Designing a minibinder for a MaoC-like protein

A phenylalanine sits on a target helix among small alanine and serine side chains, its ring a landmark of the binding site. The target is a MaoC-like domain-containing protein from Labrys, and its designed partner is a 72-residue minibinder. All structures and binding effects described here are computed, not measured.

Target sequence: MSAVMPPLVIGPIGPATVEAFARASGDTNPLHVSAAIARTIGLQAAPVHGMLLVAYLHEAVRRFLPEATVAGLSTRFMAPVPVGASVEISGRTVKRHEDGGPAVLRLFVKTGNGVLACMAEATLSRAMEDGS

Starting binder: MSLVERIKEKAKGKTKEEVLEILKEFQKDYSFLPYEFPNNPNVLQILPEPETALIFKFKDGKAEVAVFPLTN

Computed backbone of the complex, before any changes:
């Protein structure tokens, strides 16, 4: 198993995607769909929902380690991801189980120009069908 | 019936506590983690299958369930 997760690019995360997520989640806070409202709180553009970024983070882990079970995912949001941006999700294994399988991944969500939007840690169990 | 549809059908109209118990039963055979949104206890999200989010919104204490594709 590689220690380094290949970067995954997602996006552009456009207004249509964000509007669909707002409908699906019920998080219809106009902050996410109105640049004018985003500007009232000091943002240059409407931000993508944090829960959507969590979903993308989980999907990136699943693609990297399709046989692992994600037992936990913690996140820290450092900067907004503007609607219309692409993100690059990257990471690496920072701890392994005794059998050598990945136990903890450290993950990063970056927008253009390398701005760090989110840090995350994924905790992986070794019970899920791996080597069974 | 797909895993997504099986979960959706069982969870529709249920309380949050009932949904969490339903999810525990599926977790016996399937790998996914329930995510709660910190500032909205009335929304729960799981990723039961590749490229698919299943989102539970509890309105008046009862689940409305939506499927959200993560693909471009």
């Amino acid at each position: 198993m590689s220690a380094v997760m290949p970067p995954l690019v997602i996006g552009p995360i456009g207004p249509a995607t964000v509007e669909a997520f707002a409908r699906a989640s019920g998080d219809t806070n106009p902050l996410h769909v109105s640049a004018a409202i985003a500007r009232t709180i000091g943002l240059q553009a409407a931000p993508v929902h944090g829960m959507l970024l969590v979903a993308y983070l989980h999907e990136a882990v699943r693609r990297f380690l399709p046989e692992a079970t994600v037992a936990g995912l913690s996140t820290r949001f450092m900067a907004p991801v503007p609607v219309g941006a692409s993100v690059e999700i990257s990471g690496r294994t920072v701890k392994r189980h005794e059998d050598g399988g990945p136990a903890v991944l450290r993950l990063f969500v970056k927008t253009g120009n390398g701005v760090l939007a989110c840090m995350a840690e994924a905790t992986l169990s070794r019970a899920m069908e791996d080597g069974s | 019936m797909s895993l997504v549809e099986r979960i959706k059908e069982k969870a529709k109209g249920k309380t949050k506590e009932e949904v969490l118990e339903i999810l525990k039963e599926f977790q016996k055979d399937y790998s996914f983690l329930p995510y709660e949104f910190p500032n909205n206890p009335n929304v729960l999200q799981i990723l039961p299958e590749p490229e698919t989010a299943l989102i539970f919104k509890f309105k008046d204490g009862k689940a409305e369930v939506a499927v959200f594709p993560l693909t471009n």

Each variant applies its edits to the running best, which is initially the starting binder.

Q: Are E49D and E51Q worth making?

A: Probably not; binding is predicted to fall. Binder loop residue Glu51 forms a salt bridge with target Arg63, despite lying near the target's like-charged Glu59, while binder Glu49 only grazes target Arg62. The variant cannot be placed reliably. Losing the salt bridge may be costly, but the two edits are not separated.

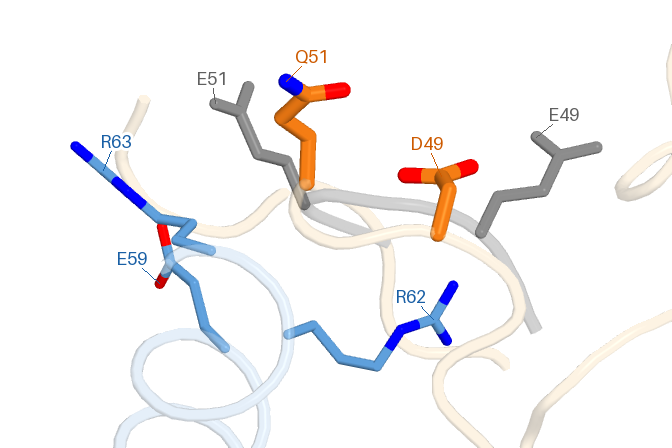
E51Q and E49D near target Glu59, Arg62 and Arg63, with old side chains gray, new ones orange and target residues blue. Here and below, any dashes link polar atoms that lie close in one sampled model; the description keeps to bonds found in a majority of the models.

Q: Should we expect L47I with I55K to leave binding intact, or change it?

A: Change it, much for the worse, in the prediction. Binder Leu47, in a loop, rests against target Ala55 and His58. Binder Ile55, on the second strand, covers target Phe21, Ala24 and Ser25. No dependable binding arrangement emerges, perhaps because lysine brings charge into that largely nonpolar patch, though either edit could contribute.

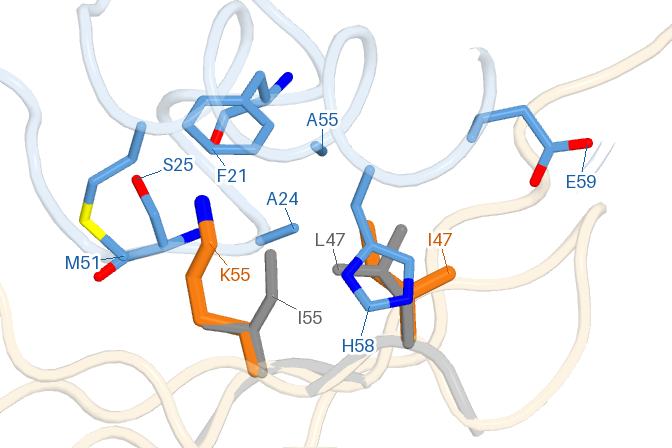
L47I and I55K overlaid on the earlier pose, near target Phe21, Ala24, Ala55 and His58.

Q: Will L47F with P50E let the binder engage more strongly?

A: No, about as strongly in the model, so neither edit is kept. Binder Phe47 preserves leucine's packing and its backbone hydrogen bond to target Arg62. Binder Glu50 leans on that arginine as proline does. With contacts elsewhere both gained and lost, the loop seems to tolerate this pair.

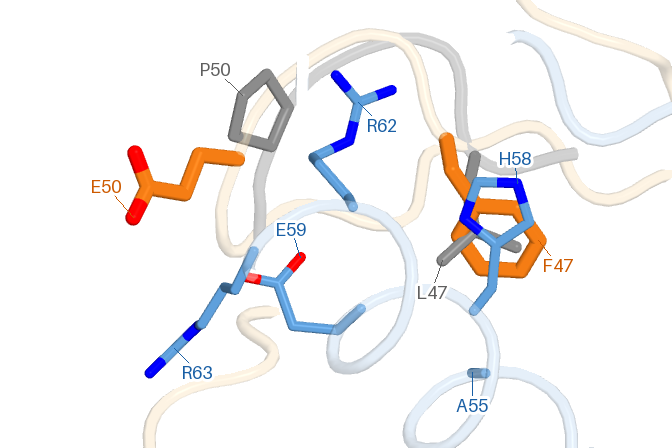
L47F and P50E beside target Ala55, His58 and Arg62.

Q: Would L47I with A66P be a gain or a loss?

A: A predicted loss. Binder Ile47 still meets target Ala55 and His58 but loses the backbone hydrogen bond to Arg62. On the third strand, binder Pro66 retains alanine's contact with target Ala24. Isoleucine's branching may shift the loop, or proline may strain the strand.

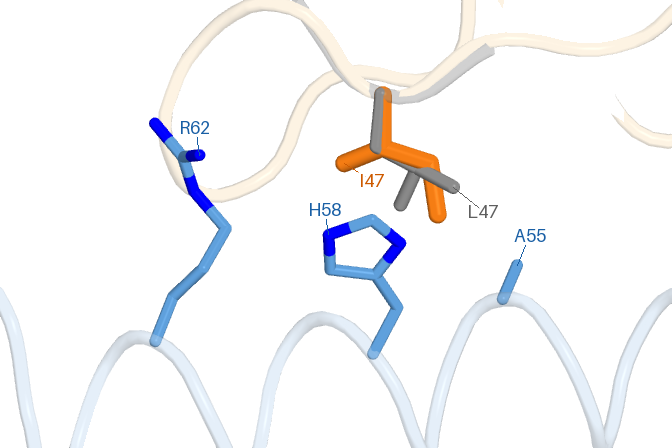
L47I beside target Ala55, His58 and Arg62.

Q: Is the F68I variant a stronger binder?

A: No, it is predicted to bind about as well, and is set aside. Binder Phe68, on the third strand, spans target Ala20, Phe21, Ala24 and Leu52; isoleucine reaches only the alanines. Binder Phe37 picks up target Phe21 and Ser25, which may compensate.

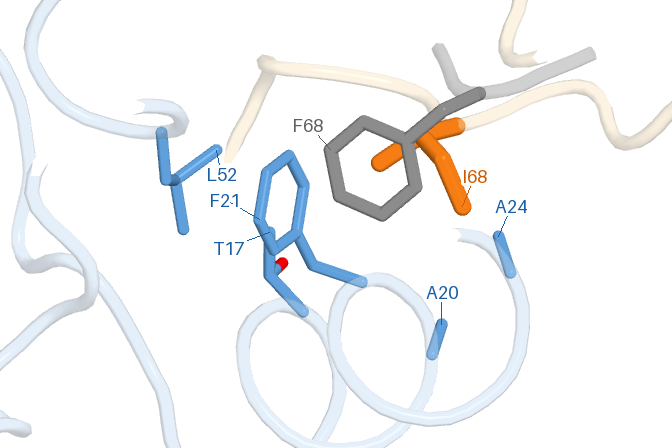
F68I among target Ala20, Phe21, Ala24 and Leu52.

Q: Consider Q45K. Is it worth it?

A: Probably not; weaker binding is expected. Binder Gln45, on the first strand, only brushes target Phe21, Met51, Val54 and Ala55. With lysine, the binder's placement becomes uncertain. Its charged tip may find no suitable partner here.

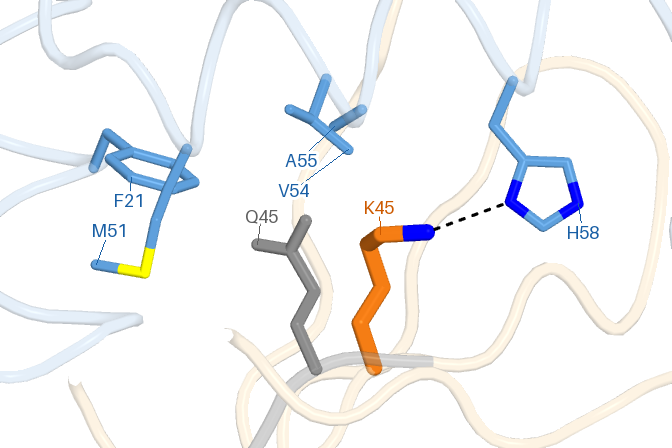
Q45K near target Phe21, Met51, Val54, Ala55 and His58.

Q: Do K57R and N72Q leave binding intact, or change it?

A: They change predicted binding for the better, and this variant becomes the running best. On the second strand, binder Lys57 touches target Gly26, whereas arginine touches Ser25. Binder position 72 makes no lasting contact either way. So small a shift does not clearly explain the gain.

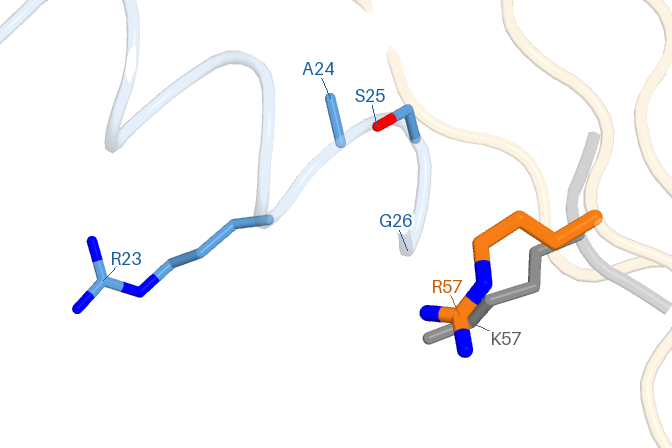
K57R beside target Ala24, Ser25 and Gly26.

Q: Will Q45R with T71E make the binder hold more strongly?

A: Yes, far more strongly by prediction, and both edits join the running best. Replacing glutamine's glancing contacts, binder Arg45 lies against target Ala55 and His58 and hydrogen-bonds to the histidine. Binder Thr71 skims target Arg63, while glutamate there has no steady partner. Arginine's reach and broad hydrogen-bonding group offer a plausible explanation, although its contribution is not isolated.

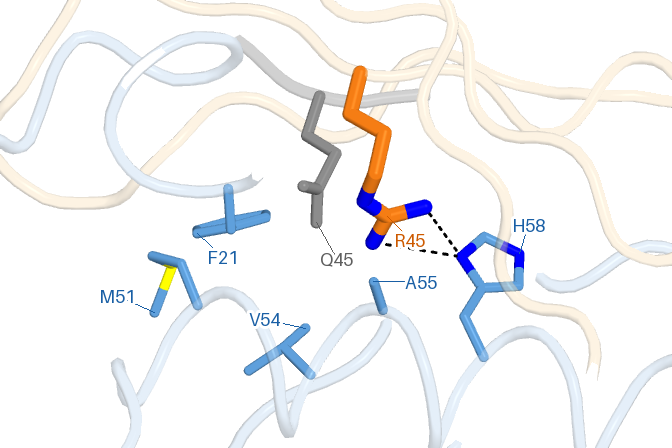
Q45R near target Val54, Ala55 and His58.

Q: Is L70Y a gain or a loss for binding?

A: A large computed loss. Binder loop residue Leu70 nestles against target Ala55 and Tyr56. The tyrosine variant finds no convincing fit, suggesting that this spot cannot accommodate a bigger, polar-tipped ring.

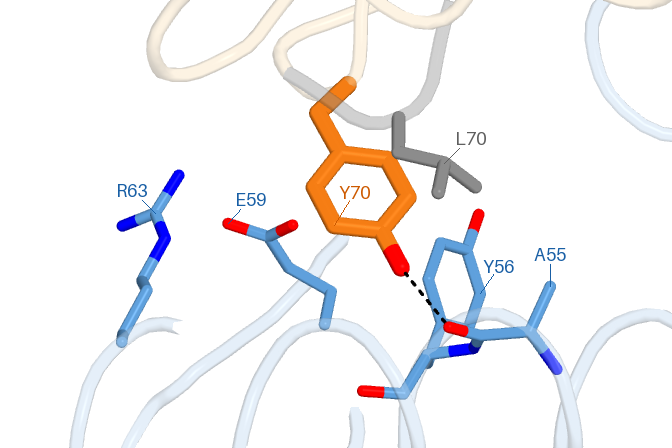
L70Y beside target Ala55, Tyr56 and Glu59.

Q: Does Y35L with I55E make a stronger binder?

A: No, a far weaker one is predicted. Binder loop residue Tyr35 covers target Met51 and Val54, and binder Ile55 covers target Phe21 and Ala24. The variant has no trustworthy pose. Burying glutamate and removing the ring could each hurt.

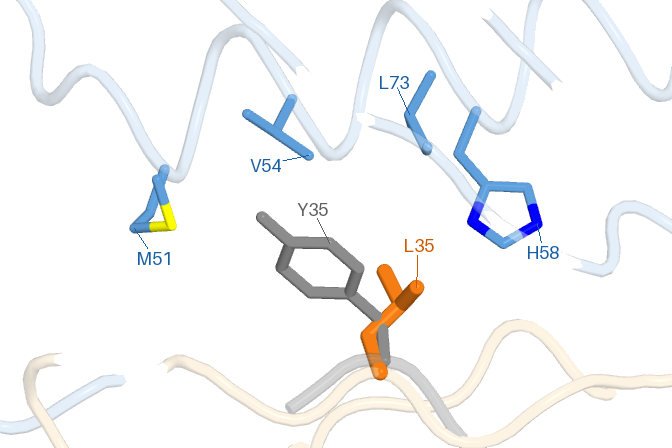
Y35L overlaid on the earlier pose, near target Met51, Val54, His58 and Leu73.

Q: What about L33A? Is it worthwhile?

A: Probably, yes. A gain in binding is predicted, and the edit enters the running best. Binder Leu33 sits against target Thr69 and Ala71, whereas alanine hardly reaches the surface. Meanwhile, binder Tyr35 gains target Leu73, and binder Phe68 gains target Ala24. Trimming this loop residue may let the rings settle better.

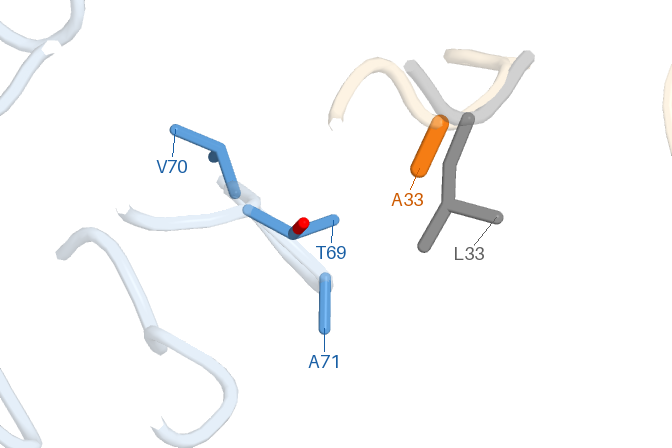
L33A beside target Thr69, Val70 and Ala71.

Q: Should Y35M with P50K preserve binding, or change it?

A: Change it, with a steep predicted decline. Binder Met35 keeps target Leu73 but trades Met51 and Val54 for His58, Val70 and Gly72. Binder Lys50 still meets target Arg62, while binder Arg45 loses its packing against target His58. Flexible methionine may substitute poorly for a ring, though losing proline could also matter.

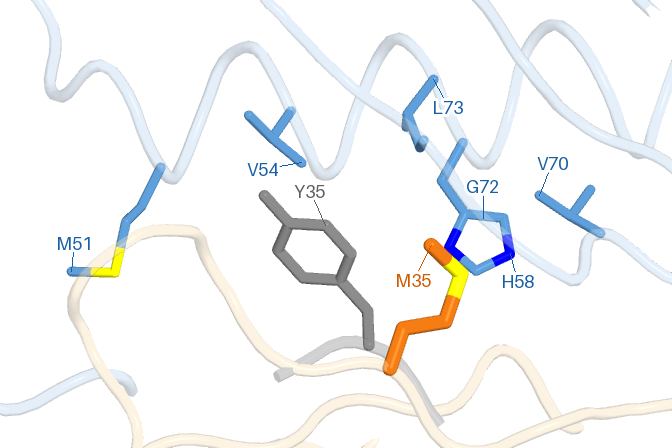
Y35M among target Met51, Val54, His58 and Leu73.

Q: Will R57P with F68S strengthen the binder's grip?

A: No, modelled binding is much weaker. Binder Arg57 contacts target Ser25 and Gly26, and binder Phe68 covers the patch around target Phe21. Where the variant would sit is unclear. Serine removes nonpolar bulk and proline removes a strand's backbone hydrogen-bond donor; either might be responsible.

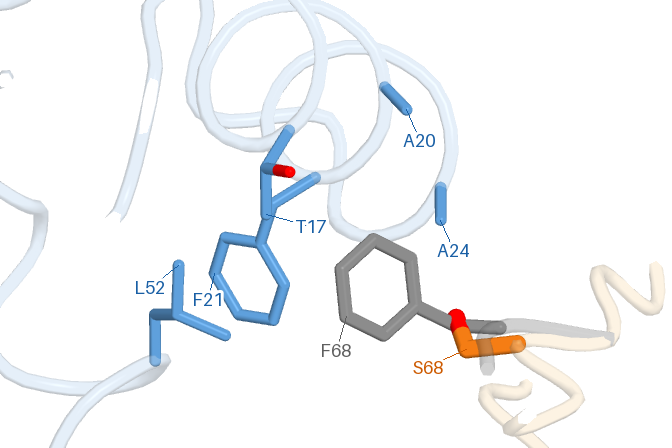
F68S overlaid on the earlier pose, near target Ala20, Phe21, Ala24 and Leu52.

Q: Would F32V with A33L bring a gain or a loss?

A: A loss is predicted. Both binder loop positions begin with only faint contacts. Val32 now meets target His58, Arg62 and Val70, while binder Leu33 regains target Thr69 and Ala71 and forms a backbone hydrogen bond with Val70. Yet binder Tyr35 loses target Leu73. Extra contacts here may come at the expense of that ring's fit.

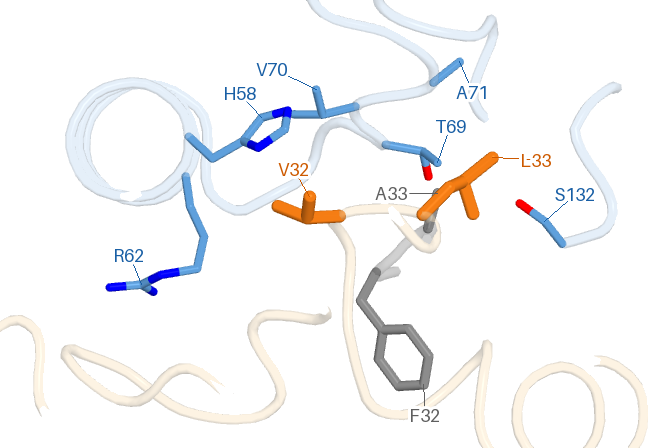
A33L and F32V near target His58, Arg62, Thr69, Val70 and Ala71.

Q: Is the variant with F32Y and Y35L a stronger binder?

A: No, it is expected to be far weaker. Binder Tyr32 loses phenylalanine's light touch on target Thr69. Binder Leu35 meets only target His58, abandoning Met51, Val54 and Leu73, and binder Phe37 loses target Phe21 and Ser25. This again suggests that binder Tyr35 matters, though it is never replaced alone.

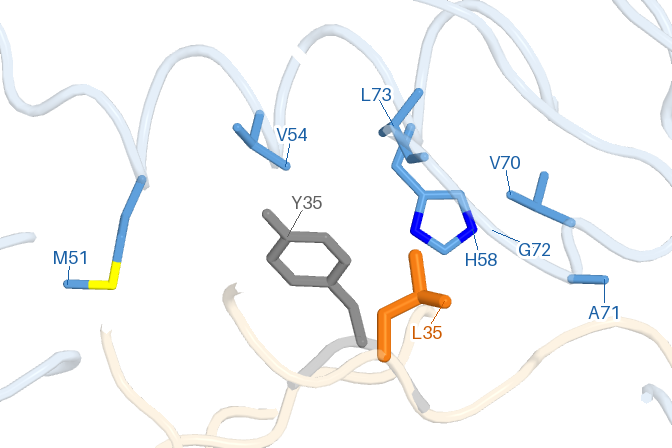
Y35L among target Met51, Val54, His58 and Leu73.

Q: Is F37K an edit worth making?

A: Probably not; binding is predicted to fall sharply. Binder loop residue Phe37 lies across target Phe21, Ser25 and Met51. Lysine exchanges all this for a salt bridge with target Asp27, and binder Tyr35, Pro38 and Arg45 each lose packing. The charge pair apparently cannot repay the lost nonpolar contact.

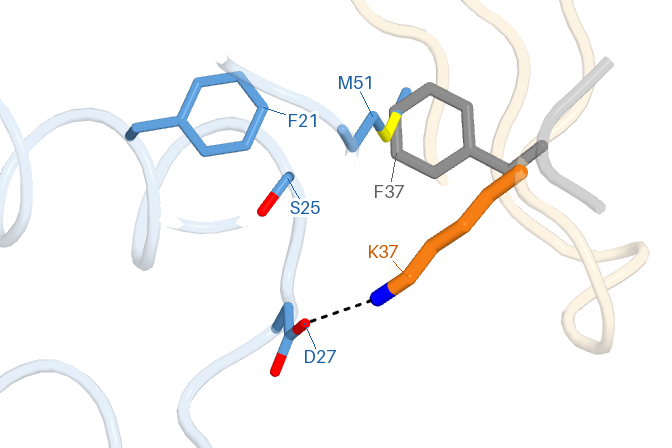
F37K near target Phe21, Ser25, Asp27 and Met51.

Q: Does P50W leave binding intact, or change it?

A: It changes computed binding greatly, for the worse. Tryptophan adds target Arg63 to proline's contact with Arg62. However, binder Glu51 loses its backbone hydrogen bond to target Glu59, and binder Phe37 loses target Phe21. The bulky ring may displace the loop.

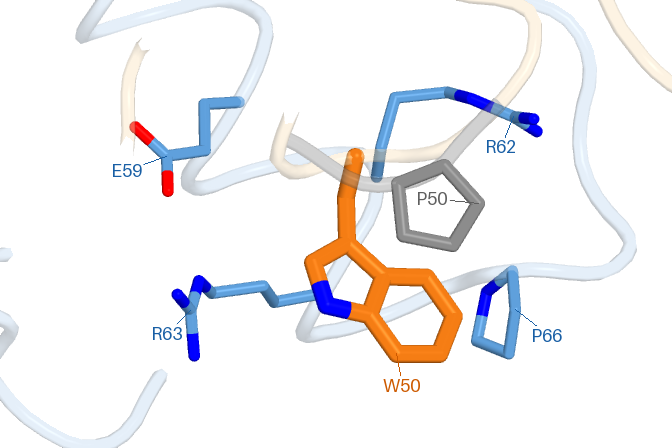
P50W beside target Glu59, Arg62 and Arg63.

Q: Will F68Y with Q72R let the binder engage more strongly?

A: No, less strongly, according to the prediction. Binder Tyr68 keeps phenylalanine's packing and adds a hydrogen bond to the backbone of target Thr17. Where binder Gln72 only skims the surface, arginine meets target Leu8 and Arg63 and forms a backbone hydrogen bond with Gly11. Repulsion between the arginines, or the cost of stripping water from the new hydroxyl, may outweigh these additions.

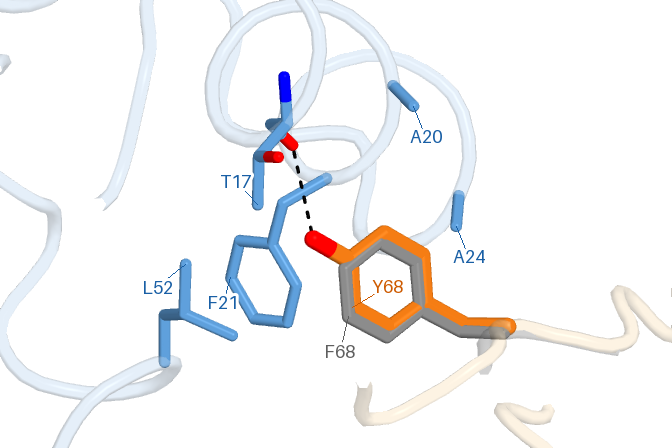
F68Y among target Thr17, Ala20, Phe21, Ala24 and Leu52.

The best design overall carries L33A, Q45R, K57R, T71E and N72Q. It is predicted to bind far better than the starting binder, with a confidently modelled interface.

Final binder: MSLVERIKEKAKGKTKEEVLEILKEFQKDYSFAPYEFPNNPNVLRILPEPETALIFRFKDGKAEVAVFPLEQ

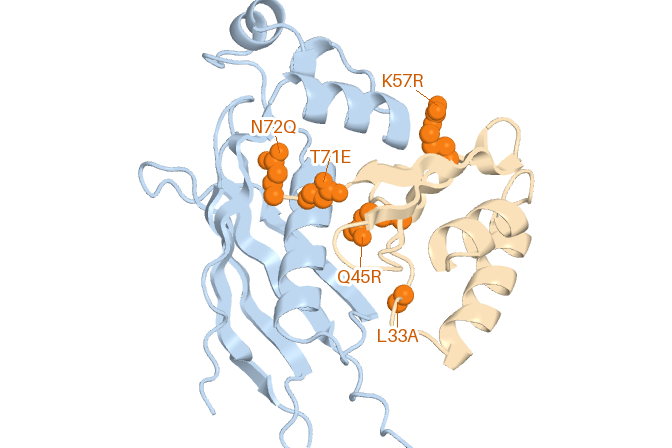
The final complex, with the target pale blue, the binder pale orange and side chains that differ from the start as orange spheres.

So what does this target want? The predictions favor nonpolar cover for the patch around target Phe21 and Ala24, supplied by binder Phe37, Ile55, Ala66 and Phe68, with isoleucine tolerated at 68. They favor binder Tyr35 across target Met51, Val54 and Leu73, and binder Leu70 against target Ala55 and Tyr56. A small alanine is preferred to leucine at binder position 33.

Among polar contacts, they favor binder Arg45 hydrogen-bonding to target His58, binder Glu51 pairing with target Arg63, and binder Arg57 beside target Ser25 and Gly26, although each preference rests on paired edits. Binder Leu47 and Pro50 complete the packing along the helix bearing target His58 and Arg62.

The predictions discourage lysine at binder positions 37 and 45, tryptophan at 50 and tyrosine at 70. Less certainly, they discourage charge at 55, replacing Tyr35, and proline in the strands. An added contact appears to be a poor bargain when it disturbs the packing already there.